Engineer: The target is 2-aminoadipate transaminase from Burkholderia.

Target sequence: MFEDNLARMTRTIEACFPPGTKVSRPAGGFVLWLELPKRFDSRALFDAALEQGICFAPGDIFSASRRFRHCLRLSAGHVWNEHIEDGVRCLGRLAQAQLAR

Starting binder: SREEEARKKAKEILKSNKPDEEKVKEFIKWSRENGGRFAFLDPDLESEPIKKIYKKVIDRLKKLAQ

Analyst: Every structure and binding outcome here comes from computation, not from measurement.

Engineer: Judge the binder variant with F to R at position 40 and V to E at position 57: does predicted binding drop?

Analyst: Yes, it drops steeply, and no reliable bound arrangement emerges. In the starting design, the binder's loop residue F40 nestles among the target's M9, I54, F56, L74, I84 and V88, while V57 in its third helix touches target C55. Putting charges against these nonpolar surfaces is probably costly, though either replacement could be responsible.

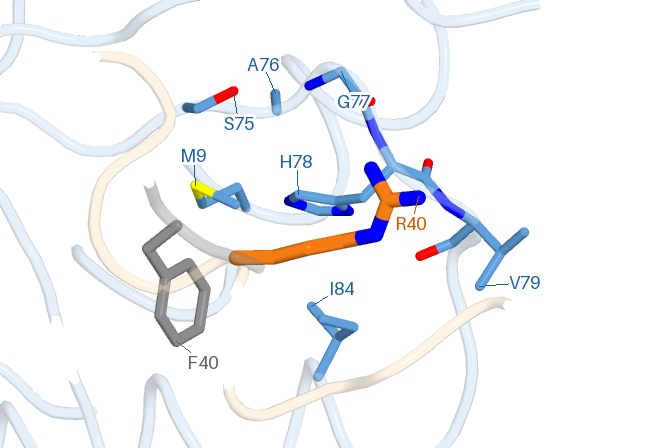
F to R at position 40, overlaid on the earlier pose near target M9, H78 and I84, with the old side chain gray, the new one orange and target residues blue. Here and below, any dashes link polar atoms that lie close in one sampled model; only those that persist from model to model count as bonds in the text.

Engineer: Will the target be bound less tightly after F to K at position 40 and I to W at position 53?

Analyst: Yes, far less tightly in the prediction, again without a trustworthy pose. Lysine brings a charge to the greasy pocket that F40 fills, and tryptophan may crowd the spot where the binder's third-helix I53 meets target F46. The starting design remains the incumbent.

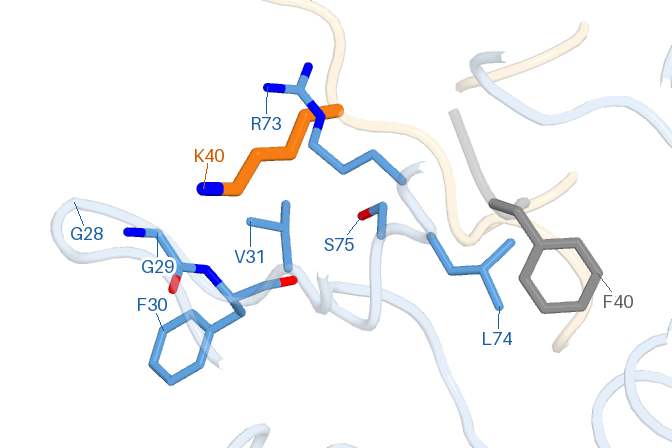
F to K at position 40, overlaid on the earlier pose near target F30, V31 and L74.

Engineer: True or false: G to L at position 35 with P to M at position 49 would cost the binder some binding.

Analyst: True, predicted binding is lost. Binder G35 only grazes the target around V79 and N81, and leucine finds no lasting contact. Methionine keeps proline's contact with target I61 but trades F62 for A64. Backbone hydrogen bonds from binder R32, N34 and R37 disappear, so the loop may depend on glycine's flexibility.

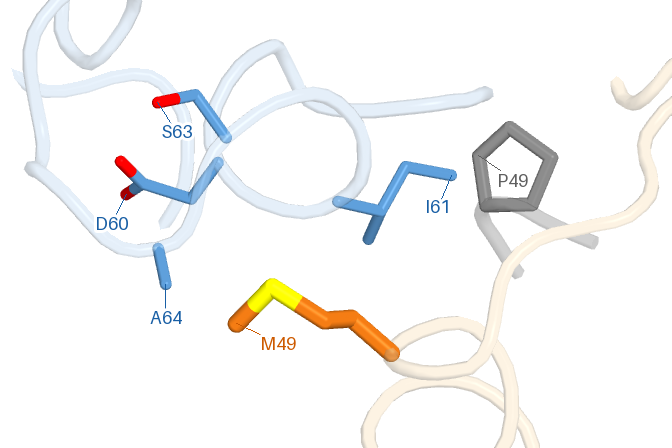
P to M at position 49 near target I61 and A64, with the old binder overlaid on the new pose.

Engineer: Which direction does affinity move with F to H at position 38 and F to I at position 40?

Analyst: Sharply downward, by prediction, with no dependable complex to inspect. The incumbent's F38 rests against target C55, and F40 fills the pocket. Histidine is more polar and isoleucine is shorter and branches near the backbone, so both could fit less well.

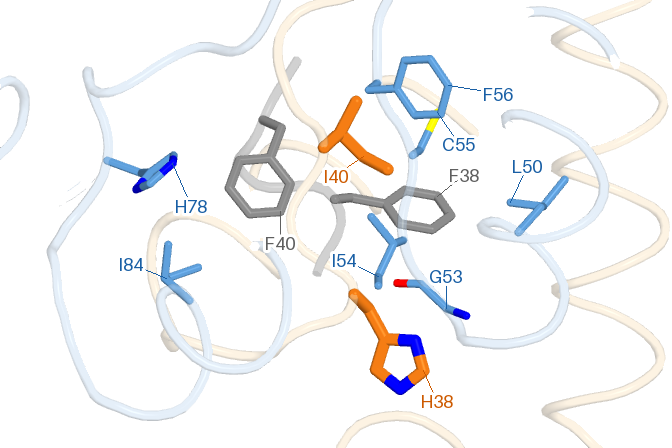
F to I at position 40 and F to H at position 38, near target I54, C55 and F56.

Engineer: Judge I to Y at position 50 with R to I at position 60, both in the third helix: does binding drop?

Analyst: Yes, it is predicted to drop. Tyrosine leans against target I61, which binder I50 only brushes. Isoleucine at 60 still touches target L50 but cannot make arginine's hydrogen bonds to the backbone of L50 and E51. Binder R37 also loses its salt bridge with target D86, and the added contact evidently does not compensate.

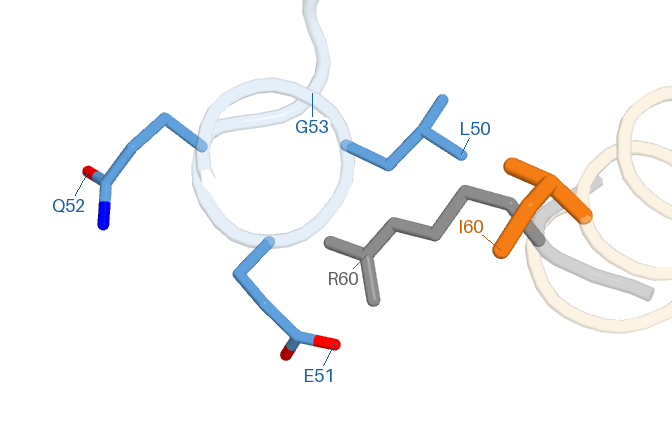
R to I at position 60, near target L50 and E51.

Engineer: Will the target be held less tightly after K to E at position 52 and V to W at position 57?

Analyst: Yes, less tightly, as modelled. Tryptophan spreads beyond valine's contact with target C55 to F46, L50, G53 and I54. But binder K52 touches target I61 and donates a hydrogen bond to its backbone, whereas glutamate makes no stable contact. Broader coverage does not guarantee a better design.

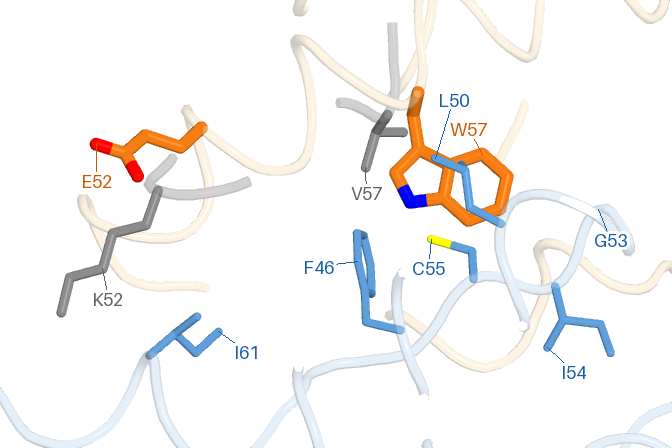
V to W at position 57 and K to E at position 52, near target F46, L50, C55 and I61.

Engineer: True or false: P to E at position 49 with R to A at position 60 would sacrifice some binding.

Analyst: False; the predicted gain is large, and this variant becomes the incumbent. Glutamate lies along target I61, S63 and A64, where proline meets I61 and F62. Alanine keeps only the contact with target L50, so arginine's hydrogen bonds appear dispensable. Elsewhere, binder L41 gains a backbone hydrogen bond with target C55, binder R37 bonds to the backbone of target H83, and binder L45 reaches target F62. The binder may seat better overall, but neither replacement can take sole credit.

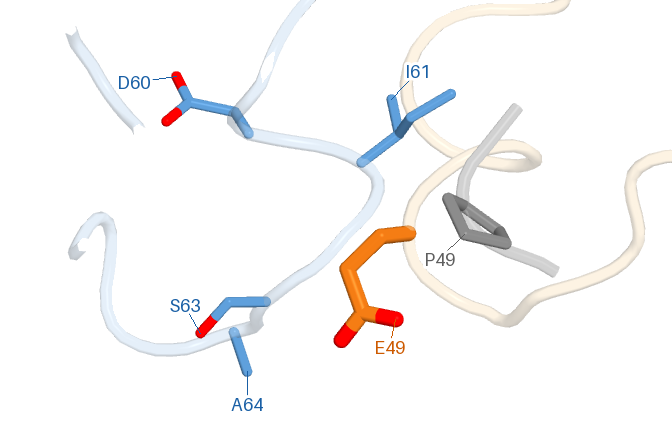
P to E at position 49 near target I61, S63 and A64, with the old binder overlaid on the new pose.

Engineer: Where does affinity go with G to F at position 35 and L to W at position 41?

Analyst: Far downward in the model. Phenylalanine makes contact with target V79 and N81, and tryptophan adds target F46 to leucine's C55, F56 and A57. Yet binder R37 loses its hold on target H83. I infer that the extra bulk shifts the loop.

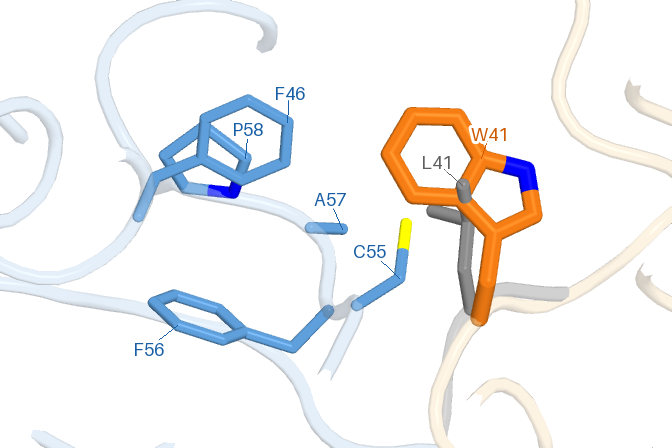
L to W at position 41, near target F46, C55, F56 and A57.

Engineer: Judge R to E at position 2 with V to D at position 57: does binding fall?

Analyst: Yes, predicted binding falls heavily, leaving no credible pose. The incumbent's R2, in the first helix, lies against target H83, and its V57 touches target F46 and C55. An acid probably suits that nonpolar patch poorly, consistent with the earlier glutamate variant, though the charge reversal at position 2 may contribute.

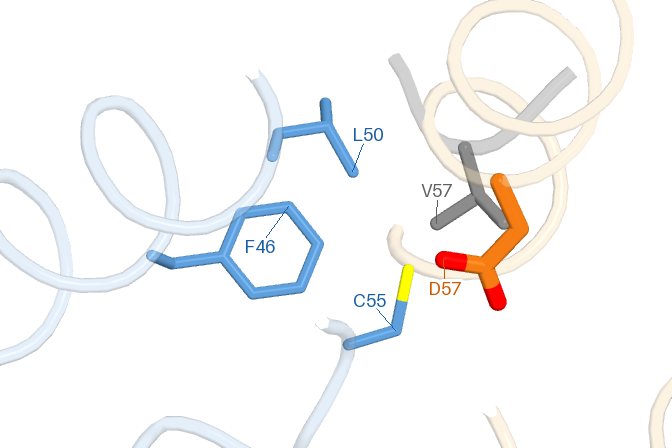
V to D at position 57, near target F46, L50 and C55.

Engineer: On this incumbent, will the target be bound less tightly after F to H at position 38 and F to I at position 40?

Analyst: Yes, much less tightly by prediction, though this time there is a pose. Histidine hydrogen-bonds to the backbone of target G53 but leaves C55. Isoleucine keeps the backbone bond with target S75 and touches L74 and G87, but gives up M9, I54, F56, I84 and V88. Binder R37 also loses its bonds to target C55 and H83, suggesting a poorly anchored loop.

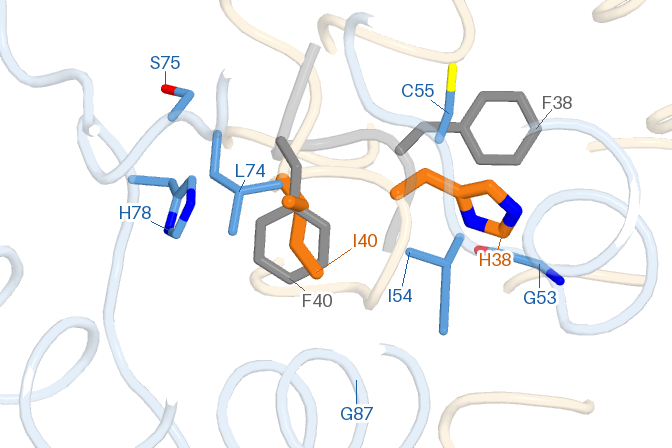
F to I at position 40 and F to H at position 38, near target G53, C55, L74 and S75.

Engineer: True or false: K to R at position 25 with A to I at position 39 would weaken binding.

Analyst: True, the computed loss is large. Position 25, in the binder's second helix, has no persistent target contact either way. Isoleucine adds target I84 to alanine's contact with H78, but binder R37 parts from target I54 and C55. Crowding at 39 is the likelier cause, though it is not tested alone.

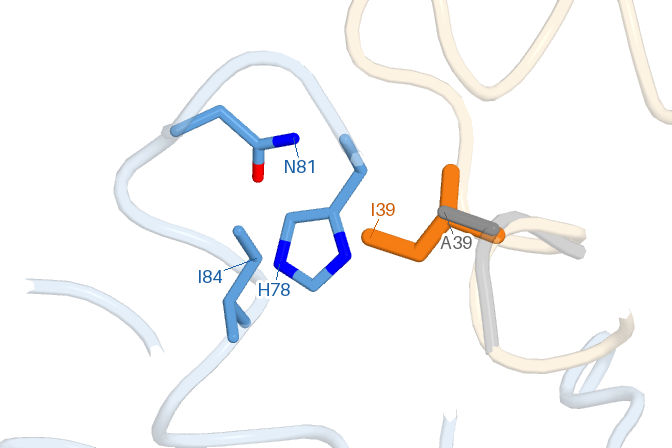
A to I at position 39, near target H78, N81 and I84.

Engineer: Which way does affinity move with F to L at position 40 and E to Q at position 49?

Analyst: Upward, as predicted, making this the incumbent. Leucine touches less of the pocket than phenylalanine but keeps target F56, V88 and the backbone bond with S75. Glutamine drops the charge, stays on target I61 and exchanges S63 and A64 for F62. Binder G35 gains a backbone bond to target N81, and binder F38 reaches target L50. Leucine may let the loop settle while staying hydrophobic, but glutamine could equally explain the gain.

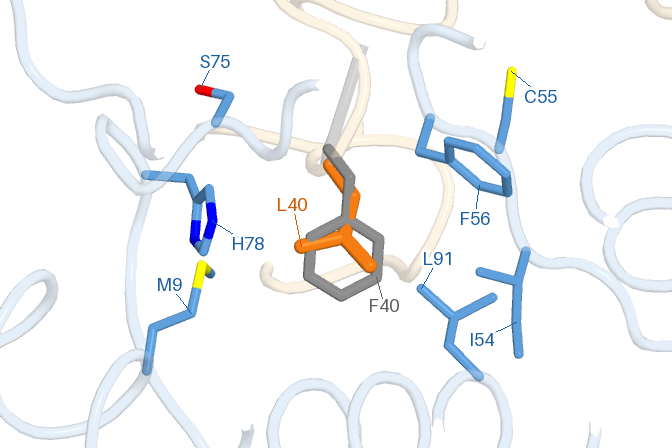
F to L at position 40, near target M9, I54, F56 and S75.

Engineer: Judge D to H at position 42 with K to W at position 52: does binding decline?

Analyst: Yes, the modelled decline is steep. Binder D42, in the loop, forms a salt bridge with target R73, while histidine merely touches target S75. Tryptophan extends from lysine's neighbors, target R43 and I61, to F46 and P58. Binder D44 takes over the bridge to R73, so the contacts do not readily explain so large a loss.

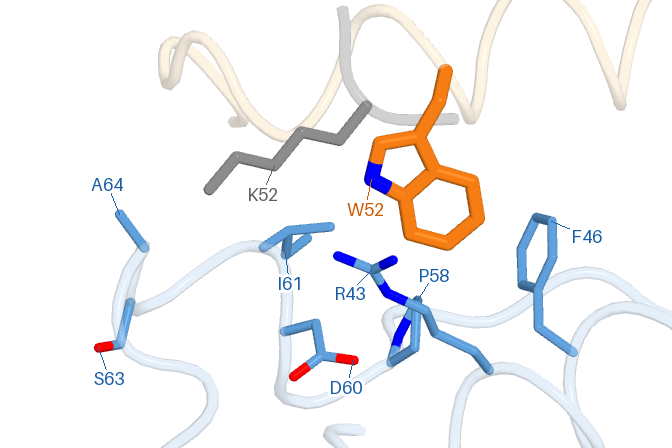
K to W at position 52, near target R43, F46, P58 and I61.

Engineer: Will the grip on the target loosen after R to G at position 37 and L to F at position 40?

Analyst: Yes, it is expected to loosen. Phenylalanine recovers its broad pocket contacts. Glycine keeps the backbone bond with target C55 but loses arginine's contacts with I54, H83 and G87, including the hydrogen bonds to H83. That side chain probably matters, although phenylalanine's return may also count against the variant.

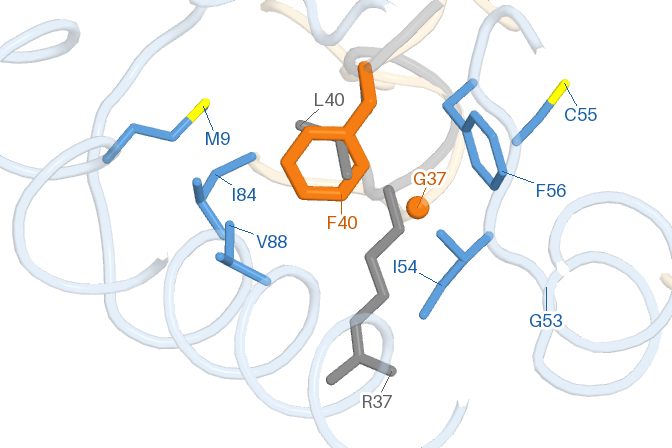
L to F at position 40 and R to G at position 37, near target I54, C55, F56 and V88.

Engineer: True or false: L to V at position 40 with D to A at position 42 would give up some binding.

Analyst: True, and the predicted loss is severe. Valine leaves target F56, V88 and S75, making only a backbone bond to H78. Alanine loses the salt bridge with target R73 and pairs with the backbone of C55, which binder R37 releases. The loop seems to slip out of register, perhaps because valine is too short for the pocket.

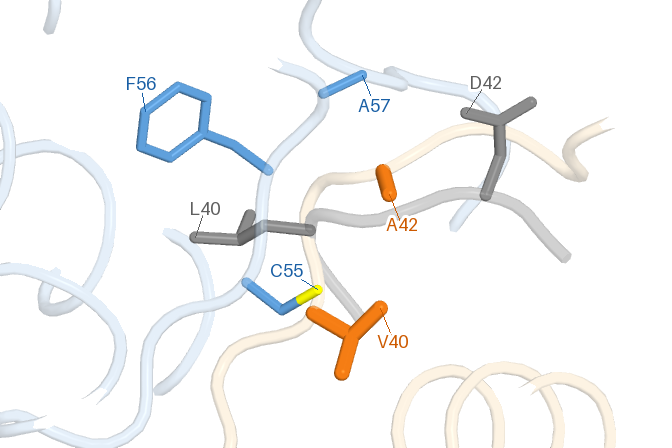
L to V at position 40 and D to A at position 42 near target C55, F56 and A57, with the old binder overlaid on the new pose.

Engineer: Which direction does affinity take with R to M at position 2 and R to E at position 37?

Analyst: Downward, according to the prediction. Methionine still touches target H83. Glutamate keeps arginine's neighbors and the backbone bond with target C55, but swaps the hydrogen bonds to H83 for one to the backbone of G87. A negative charge near target D86 may also be unfavorable.

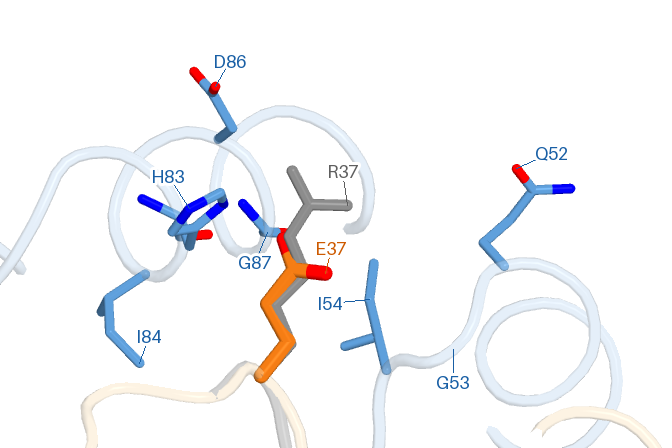
R to E at position 37, near target I54, H83, D86 and G87.

Engineer: Which design comes out best?

Analyst: The incumbent carrying F to L at position 40, P to Q at position 49 and R to A at position 60. Its predicted binding is far better than the starting design's, and its modelled interface is confident.

Final binder: SREEEARKKAKEILKSNKPDEEKVKEFIKWSRENGGRFALLDPDLESEQIKKIYKKVIDALKKLAQ

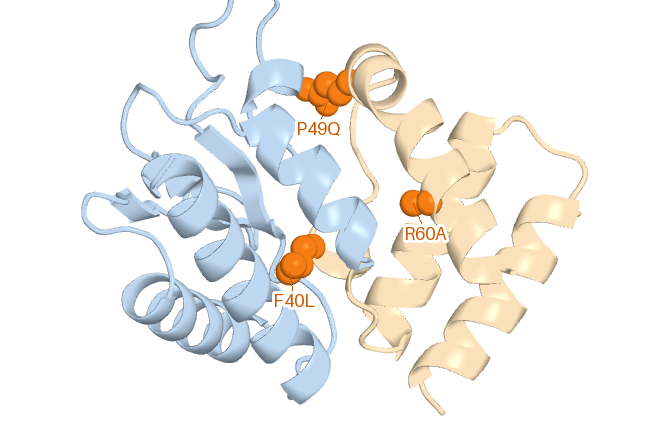
The final complex, with the target pale blue, the binder pale orange and side chains that differ from the start as orange spheres.

Engineer: What does this target want from a binder?

Analyst: The predictions favor a loop held by backbone hydrogen bonds, from binder R37 and L41 to target C55 and from binder L40 to target S75. Position 40 suits leucine or phenylalanine, facing target F56 and V88, and hydrophobic binder F38 and L41 cover target C55. Arginine at 37 bonds to target H83, aspartate at 42 pairs with target R73, and binder R32 bonds to target S75, G77 and V79. In the third helix, they favor glutamine at 49 by target I61 and F62, isoleucine at 53 against target F46, and a small alanine at 60 by target L50.

Since replacements come in pairs, the cautions are inferences: avoid positive charges or short branched side chains at 40, acids at 37 and 57, and added bulk at 35, 39, 41 and 52. Extra contacts are not predicted to pay when the loop loses its hydrogen bonds.